The target is small nuclear ribonucleoprotein E from Euphyllophyta.

Target sequence: MASTKVQRIMTQPINLIFRFLQSKARIQIWLFEQKDLRIEGRIIGFDEYMNLVLDDAEEVNVKKKSKKALGRILLKGDNITLMMNAGK

Starting nanobody, numbered sequentially along the chain: EVQLLESGGGEVQPGGSLRLSCAASGFTVSSYYMSWYRQAPGKQREWVSIILPSGATIYAESVKGRFTISRDNAKNTLYLQMSSLRAEDTAVYYCARNLSRRGVVSLEEEDWYWGQGTLVTVKP

The two are predicted to dock like this:
């Protein structure tokens, strides 16, 4: 086998963020220790600590199944648990 | 009392440089999220750049690579170094102290604390 080592470094999340930025994908962001609220938006800027500037951001209440427009925001990276393509 | 005073604006030729200053009083600049915004005639105010208490910086795509936000903690002053200026950079520039709640900073809401602005004109 050429290599069995799985790369598990912080640069993997940054690569994902860069791909979302380039593709202009709308993403859903799960927040640390918050299961009822999520943030959706399009990444327009970021830094190496995963602080994100999001455009057209919305606060999604998963329990109520409702959304609240937030506009353009900065989201601190230490609040981010997971990011995924929001689809529609 | 929180006060912000912008200065350093003026007229400049395309490709030129200017350094804007924002003297702050009533709080410590390095403890807050601090931003630059600009408003061109007939346009909405737009976010330009932000510096976090950690010192991390983020820029709007339109200015990335040309503008640098920084601060001098000893002078309690925020700066915006602008280079490779273009006609579309003509605007009144404002500094602001942003409000953070639970890791979210609104960049489109008017902060309670804004400066008076300083005019930057890039000649055609």
């Amino acid at each position: 086998m050429a290599s069995t080592k799985v790369q598990r470094i912080m640069t993997q999340p940054i690569n994902l963020i860069f791909r979302f930025l380039q593709s202009k994908a709308r993403i859903q962001i799960w927040l640390f220790e918050q299961k009822d609220l999520r943030i959706e938006g399009r990444i327009i800027g970021f830094d190496e600590y995963m602080n994100l500037v999001l455009d057209d951001a919305e606060e999604v209440n998963v329990k109520k199944k409702s959304k609240k427009a937030l506009g353009r925001i900065l989201l601190k990276g230490d609040n981010i648990t997971l990011m995924m393509n929001a689809g529609k | 009392e929180v006060q912000l005073l912008e200065s350093g604006g003026g007229e400049v030729q395309p490709g030129g440089s200017l350094r804007l200053s924002c003297a702050a009083s009533g709080f410590t600049v390095s403890s807050y999220y601090m931003s630059w915004y600009r408003q061109a005639p007939g346009k909405q105010r737009e976010w330009v750049s932000i510096i976090l208490p950690s010192g991390a910086t983020i820029y709007a795509e339109s200015v990335k690579g040309r503008f640098t936000i920084s601060r001098d903690n000893a002078k309690n002053t925020l700066y915006l170094q602008m280079s490779s200026l273009r006609a579309e950079d003509t605007a009144v520039y404002y500094c602001a102290r942003n409000l953070s709640r639970r890791g979210v900073v609104s960049l489109e809401e008017e902060d309670w604390y804004w400066g008076q602005g300083t005019l930057v004109t890039v000649k055609p």

All structures and binding outcomes here are computed predictions, not measurements.

The first design makes the CDR2 edit I58A, and predicted binding is down from the starting nanobody, which remains the template. Binder Ile58 rests against target Gly45, Asn51 and Val53. With alanine there, the nanobody cannot be placed reliably, which suggests that this template depends on the larger side chain's contacts.

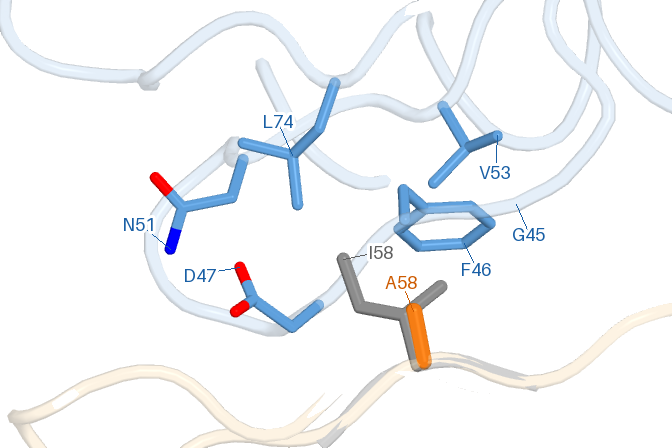
I58A beside target Gly45, Asn51 and Val53, with the old side chain gray, the new one orange and target residues blue. Here and below, any dashes link polar atoms that lie close in one sampled model; a bond that most other predictions lack is treated as absent in the text.

The predicted affinity conferred by Y33F in CDR1 and L52V in CDR2 trails that of the template. Binder Tyr33 grazes target Leu74 and Lys76, while binder Leu52 lies against target Asn51 and Leu74. The edits remove a hydroxyl and shorten a hydrophobic side chain, but no dependable complex emerges to show which matters.

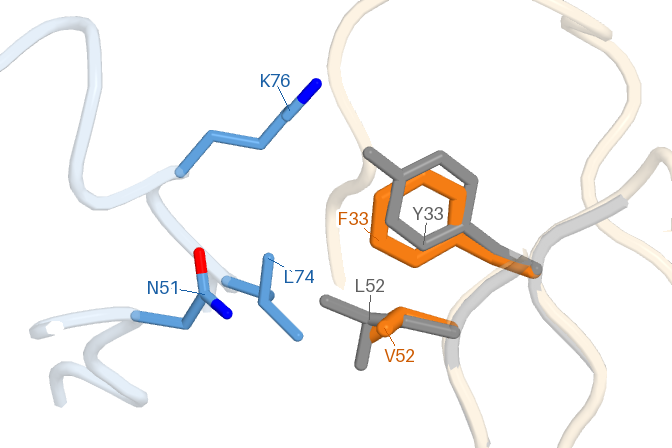
Y33F and L52V with target Asn51, Leu74 and Lys76.

Versus the template, the CDR3 design with L107I and E108R is predicted to be the weaker binder. Binder Leu107 contacts target Val53, Arg72 and Ile73 and shares a backbone hydrogen bond with Arg72. Binder Glu108 meets target Gly71 and Arg72, close to the like-charged Asp55. Arginine may trade repulsion from Asp55 for repulsion from Arg72, though the new geometry is uncertain.

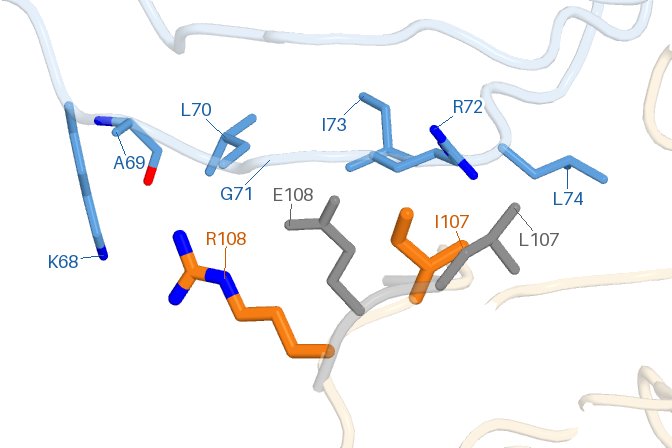
L107I and E108R with the target stretch from Lys68 to Leu74.

V105M with L107V, set against the template, is computed to bind more weakly. In CDR3, Val105 lies against target Leu74 and hydrogen-bonds to its backbone. A longer side chain at 105 or a shorter one at 107 could upset this backbone pairing, but the design has no well-defined placement to confirm it.

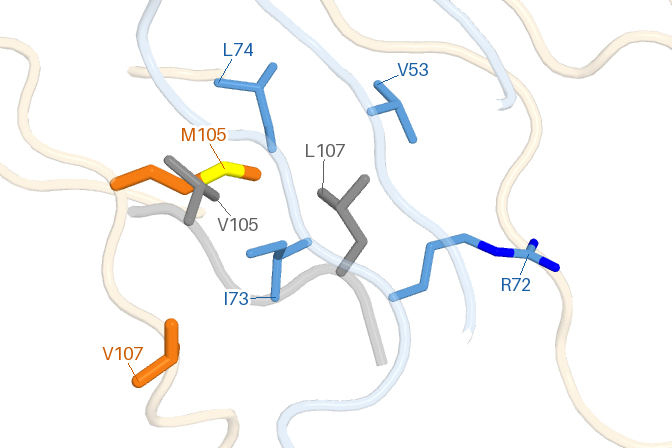
V105M and L107V with target Val53, Arg72, Ile73 and Leu74.

Per the model, A56S with N98Y probably lowers affinity for the target. CDR2 Ala56 only brushes target Asp47, Tyr49 and Asn51, and CDR3 Asn98 has no lasting contact. The design does not settle on the target, and these sparse contacts do not explain why.

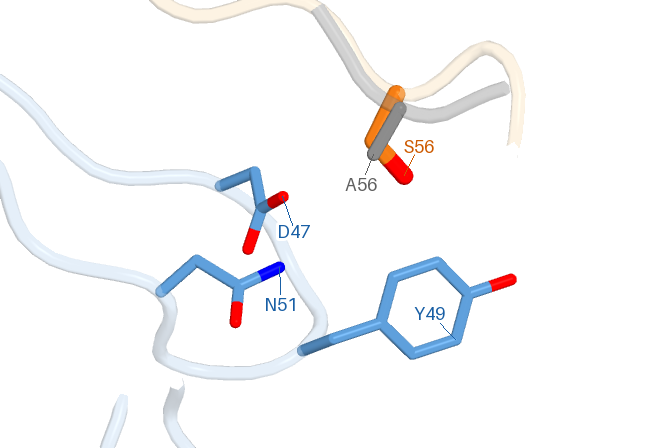
A56S with target Asp47, Tyr49 and Asn51.

For I58M with V104I, the prediction is that binding is down. Methionine puts a flexible, unbranched chain where binder Ile58 meets target Val53, and isoleucine enlarges CDR3 Val104, which touches target Ile73. Both positions stay hydrophobic, so shape may be the issue, although the binding mode is unresolved.

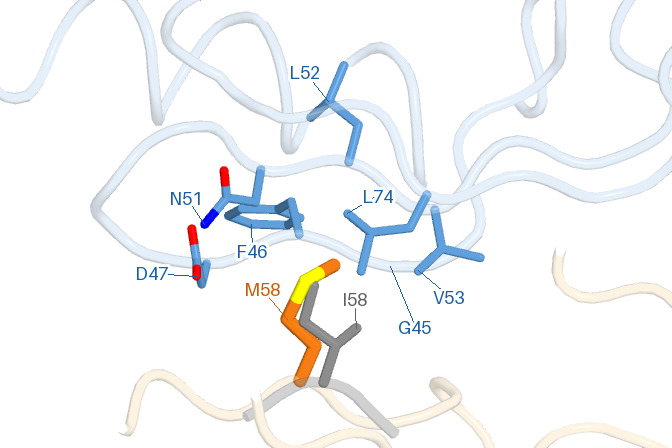
I58M with target Gly45, Asn51 and Val53.

The modelled affinity conferred by L52R and I58N falls short of the template's. Both edits put polar groups into CDR2, where hydrophobic side chains cover target Asn51, Val53 and Leu74. Burying such groups is plausibly costly, and no reliable complex is predicted.

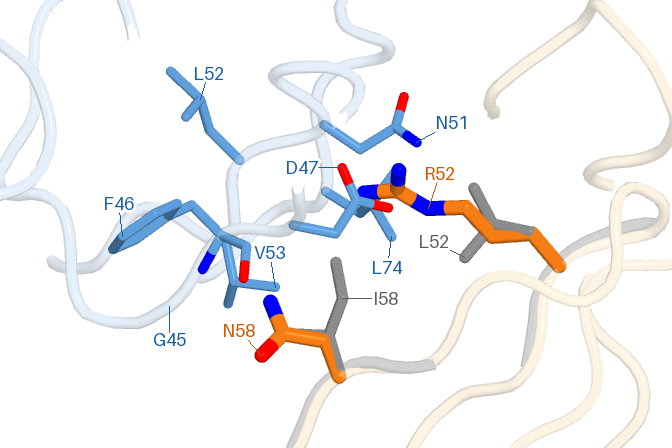
L52R and I58N with target Gly45, Asn51, Val53 and Leu74.

Compared with the template, the design with G103N and L107I is expected to be the weaker binder. Binder Gly103 and Leu107 form backbone hydrogen bonds with target Lys76 and Arg72, respectively. The new arrangement is uncertain. L107I has now appeared in two losing designs, so branching near the backbone may fit poorly here, but neither design isolates it.

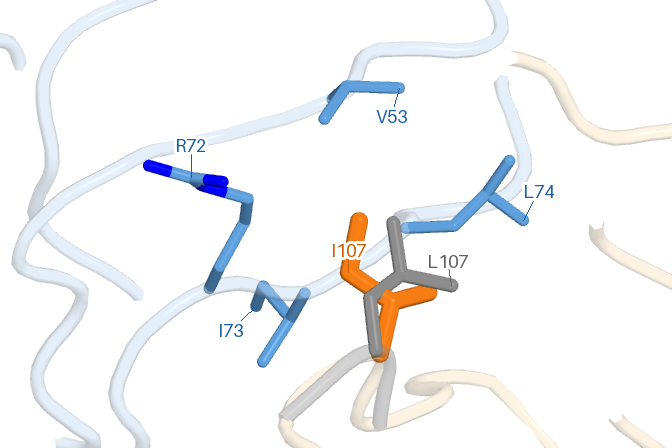
L107I with target Val53, Arg72, Ile73 and Leu74.

N98L with S106R, against the template, gives far stronger predicted binding. CDR3 Ser106 only skims target Arg72 and Ile73, whereas the long arginine side chain reaches target Leu70. Binder residue 98 makes no steady contact before or after, and binder Leu52 loses its contact with target Leu74. The added reach is a plausible cause, but Leu98 could also help by shaping the loop. Both edits enter the template.

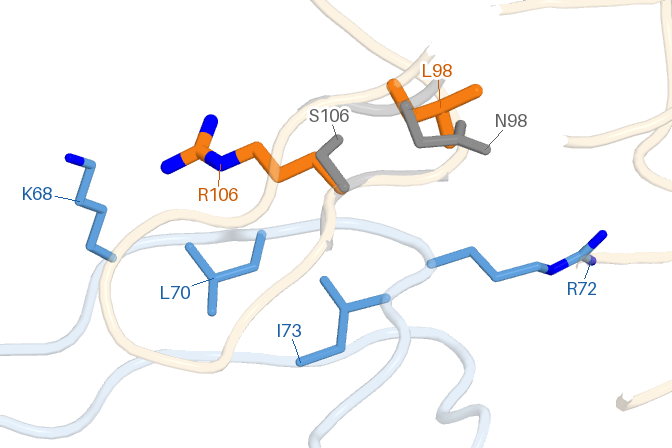
N98L and S106R with target Lys68, Leu70, Arg72 and Ile73.

According to the model, I50Y in CDR2 lowers affinity sharply. Binder Ile50 sits against target Leu74, while tyrosine instead meets target Val53 and Arg72, and the nanobody shifts. Framework Trp47 parts from target Val53, and binder Ile58 from target Asp47 and Asn51. The ring seems too bulky to fit without displacing its neighbours, and the template keeps Ile50.

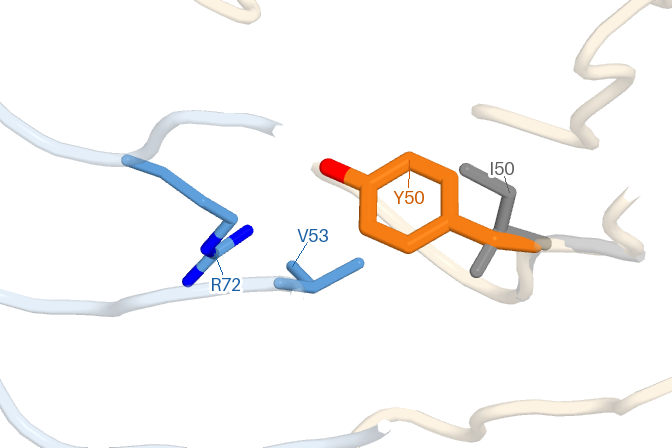
I50Y with target Val53 and Arg72, the old binder overlaid on the new pose.

The call for I58A, now made alongside Leu98 and Arg106, is that predicted binding is up. Binder Ile58 contacts target Gly45, Asp47, Asn51 and Val53, whereas alanine meets Ile44 and Val53 in a shifted pose. Binder Tyr33 settles onto target Leu74 and Lys76, and binder Leu52 onto target Asp47, while binder Ile50 and Val105 no longer press against Leu74. The same edit hurt the starting nanobody, so the revised CDR3 may hold well enough to let CDR2 reseat. Ala58 is carried forward.

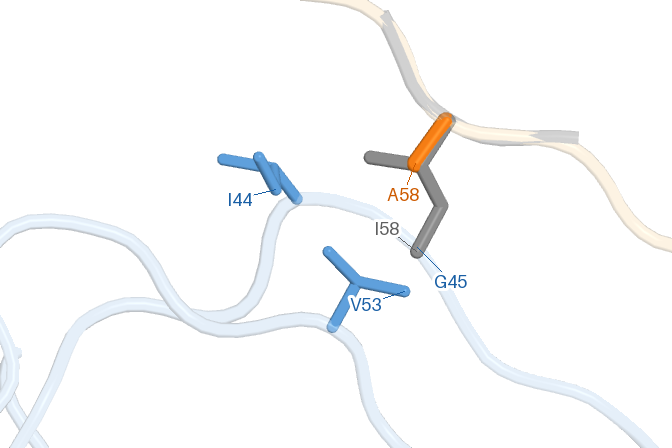
I58A with target Ile44, Gly45 and Val53, the old binder overlaid on the new pose.

The computed affinity conferred by E108D roughly equals that of the template. Binder Glu108 now forms a salt bridge with target Arg72, and aspartate preserves it, suggesting that charge matters more than length here. The template keeps Glu108.

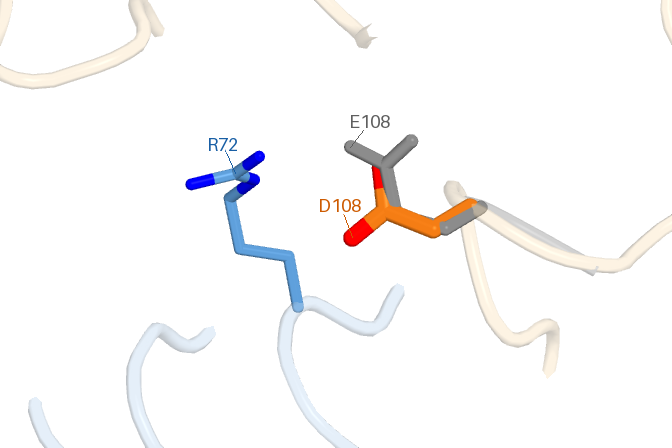
E108D with target Arg72.

Relative to the template, the design with A56F and R106M is predicted to be much the weaker binder. Binder Ala56 lies against target Asp47, where a phenyl ring may not fit. Binder Arg106, though near the positive target Lys68, touches target Leu70 and donates a hydrogen bond to the Ala69 backbone, which a methionine side chain cannot do. Either edit could explain why no clear binding mode remains.

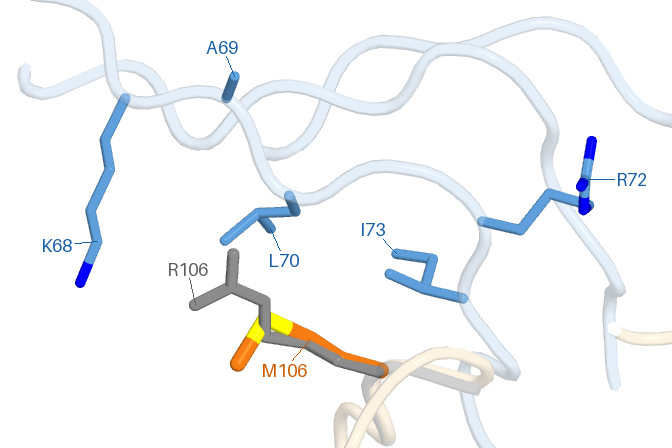
R106M with target Lys68, Ala69 and Leu70.

L52F with G103Q, versus the template, comes out stronger in predicted binding. Binder Leu52 contacts target Asp47, while phenylalanine spreads over Phe46, Asp47, Asn51 and Val53. Binder Gln103 keeps the backbone hydrogen bond with target Lys76 and loses the one to Asn79, but now rests against both residues. Binder Tyr33 also gains a hydrogen bond to target Asn51. Fuller surface coverage at either site may account for the gain, and both edits join the template.

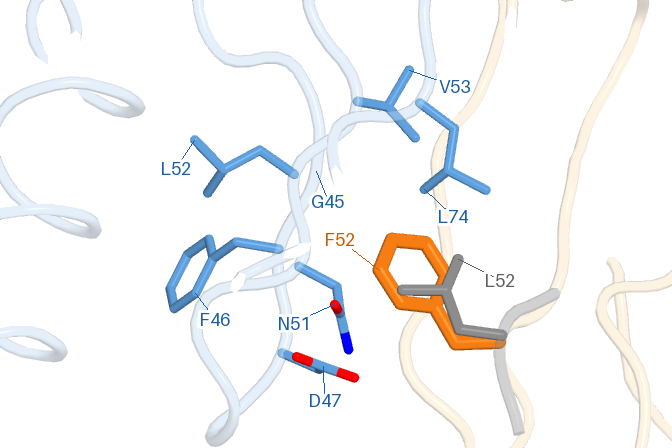
L52F with target Phe46, Asp47, Asn51 and Val53.

Per the model, F52H with R106E probably cuts affinity steeply, leaving no trustworthy placement. Histidine offers a smaller, more polar ring to the patch under binder Phe52. Glutamate at 106 might suit target Lys68 by charge, but its side chain cannot donate arginine's hydrogen bond to target Ala69. Neither edit is kept.

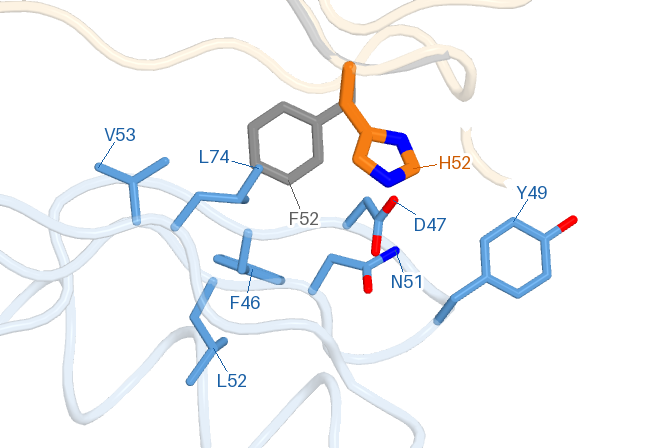
F52H with target Phe46, Asp47, Asn51 and Val53.

For F52R with R101E, the predicted call is that binding is far down. Arginine replaces the binder's Phe52 ring, and glutamate reverses the charge of CDR3 Arg101, which only grazes target Lys76. Lost ring contacts seem the likelier cause, despite the nearby acidic target Asp47, but the complex is unresolved and the charge reversal may contribute.

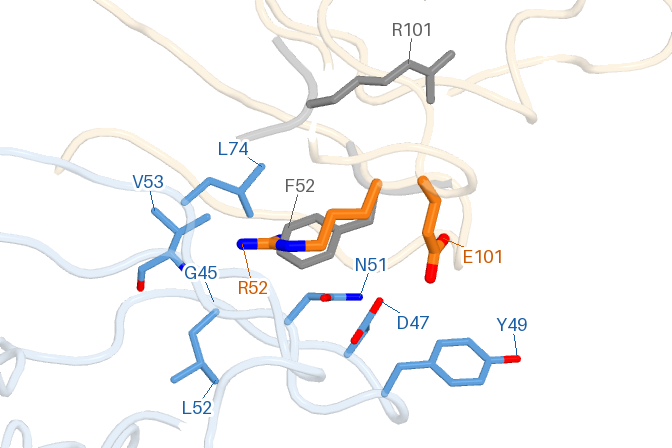
F52R and R101E with target Asp47, Tyr49, Asn51 and Val53.

The best design overall carries L52F, I58A, N98L, G103Q and S106R. Its interface is confidently modelled, and its predicted binding is far stronger than that of the starting nanobody.

Final sequence: EVQLLESGGGEVQPGGSLRLSCAASGFTVSSYYMSWYRQAPGKQREWVSIIFPSGATAYAESVKGRFTISRDNAKNTLYLQMSSLRAEDTAVYYCARLLSRRQVVRLEEEDWYWGQGTLVTVKP

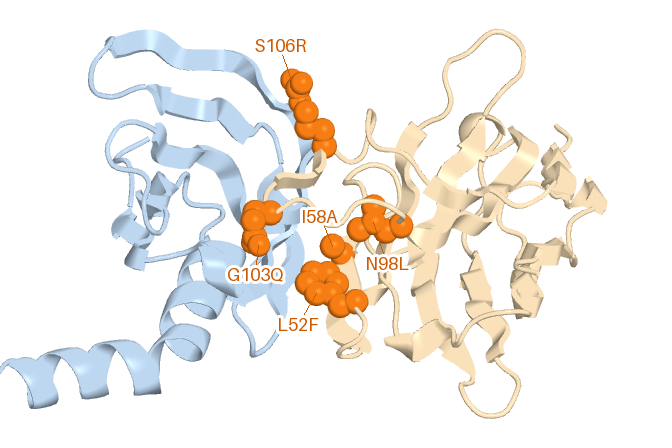
The final complex, with the target pale blue, the binder pale orange and side chains that differ from the start as orange spheres.

The predictions favor a binder whose CDR3 runs along the target strand around Ile73, with binder residues 103, 105 and 107 hydrogen-bonding to the backbones of target Lys76, Leu74 and Arg72. Hydrophobic binder Val104 and Leu107 cover target Ile73, and an acidic residue of either length at 108 pairs with target Arg72. At 106, the favored side chain is arginine, long enough to reach target Leu70 and able to donate a hydrogen bond to Ala69, though its gain is seen only together with binder Leu98.

On the neighbouring target surface, from Ile44 to Val53, the predictions favor a nonpolar aromatic ring at binder position 52, introduced together with Gln103, and small side chains at 56 and 58. Alanine at 58 helps only once Leu98 and Arg106 are present. Binder Tyr33 and Ser54 supply hydrogen bonds to target Asn51 and Asp47, and framework Trp47 covers target Ile44 and Arg72. The clearest thing to avoid is a bulky tyrosine at binder position 50. Polar or charged residues at 52, branching near the backbone at 107 and replacement of Arg106 are also disfavored, although that evidence comes only from paired edits.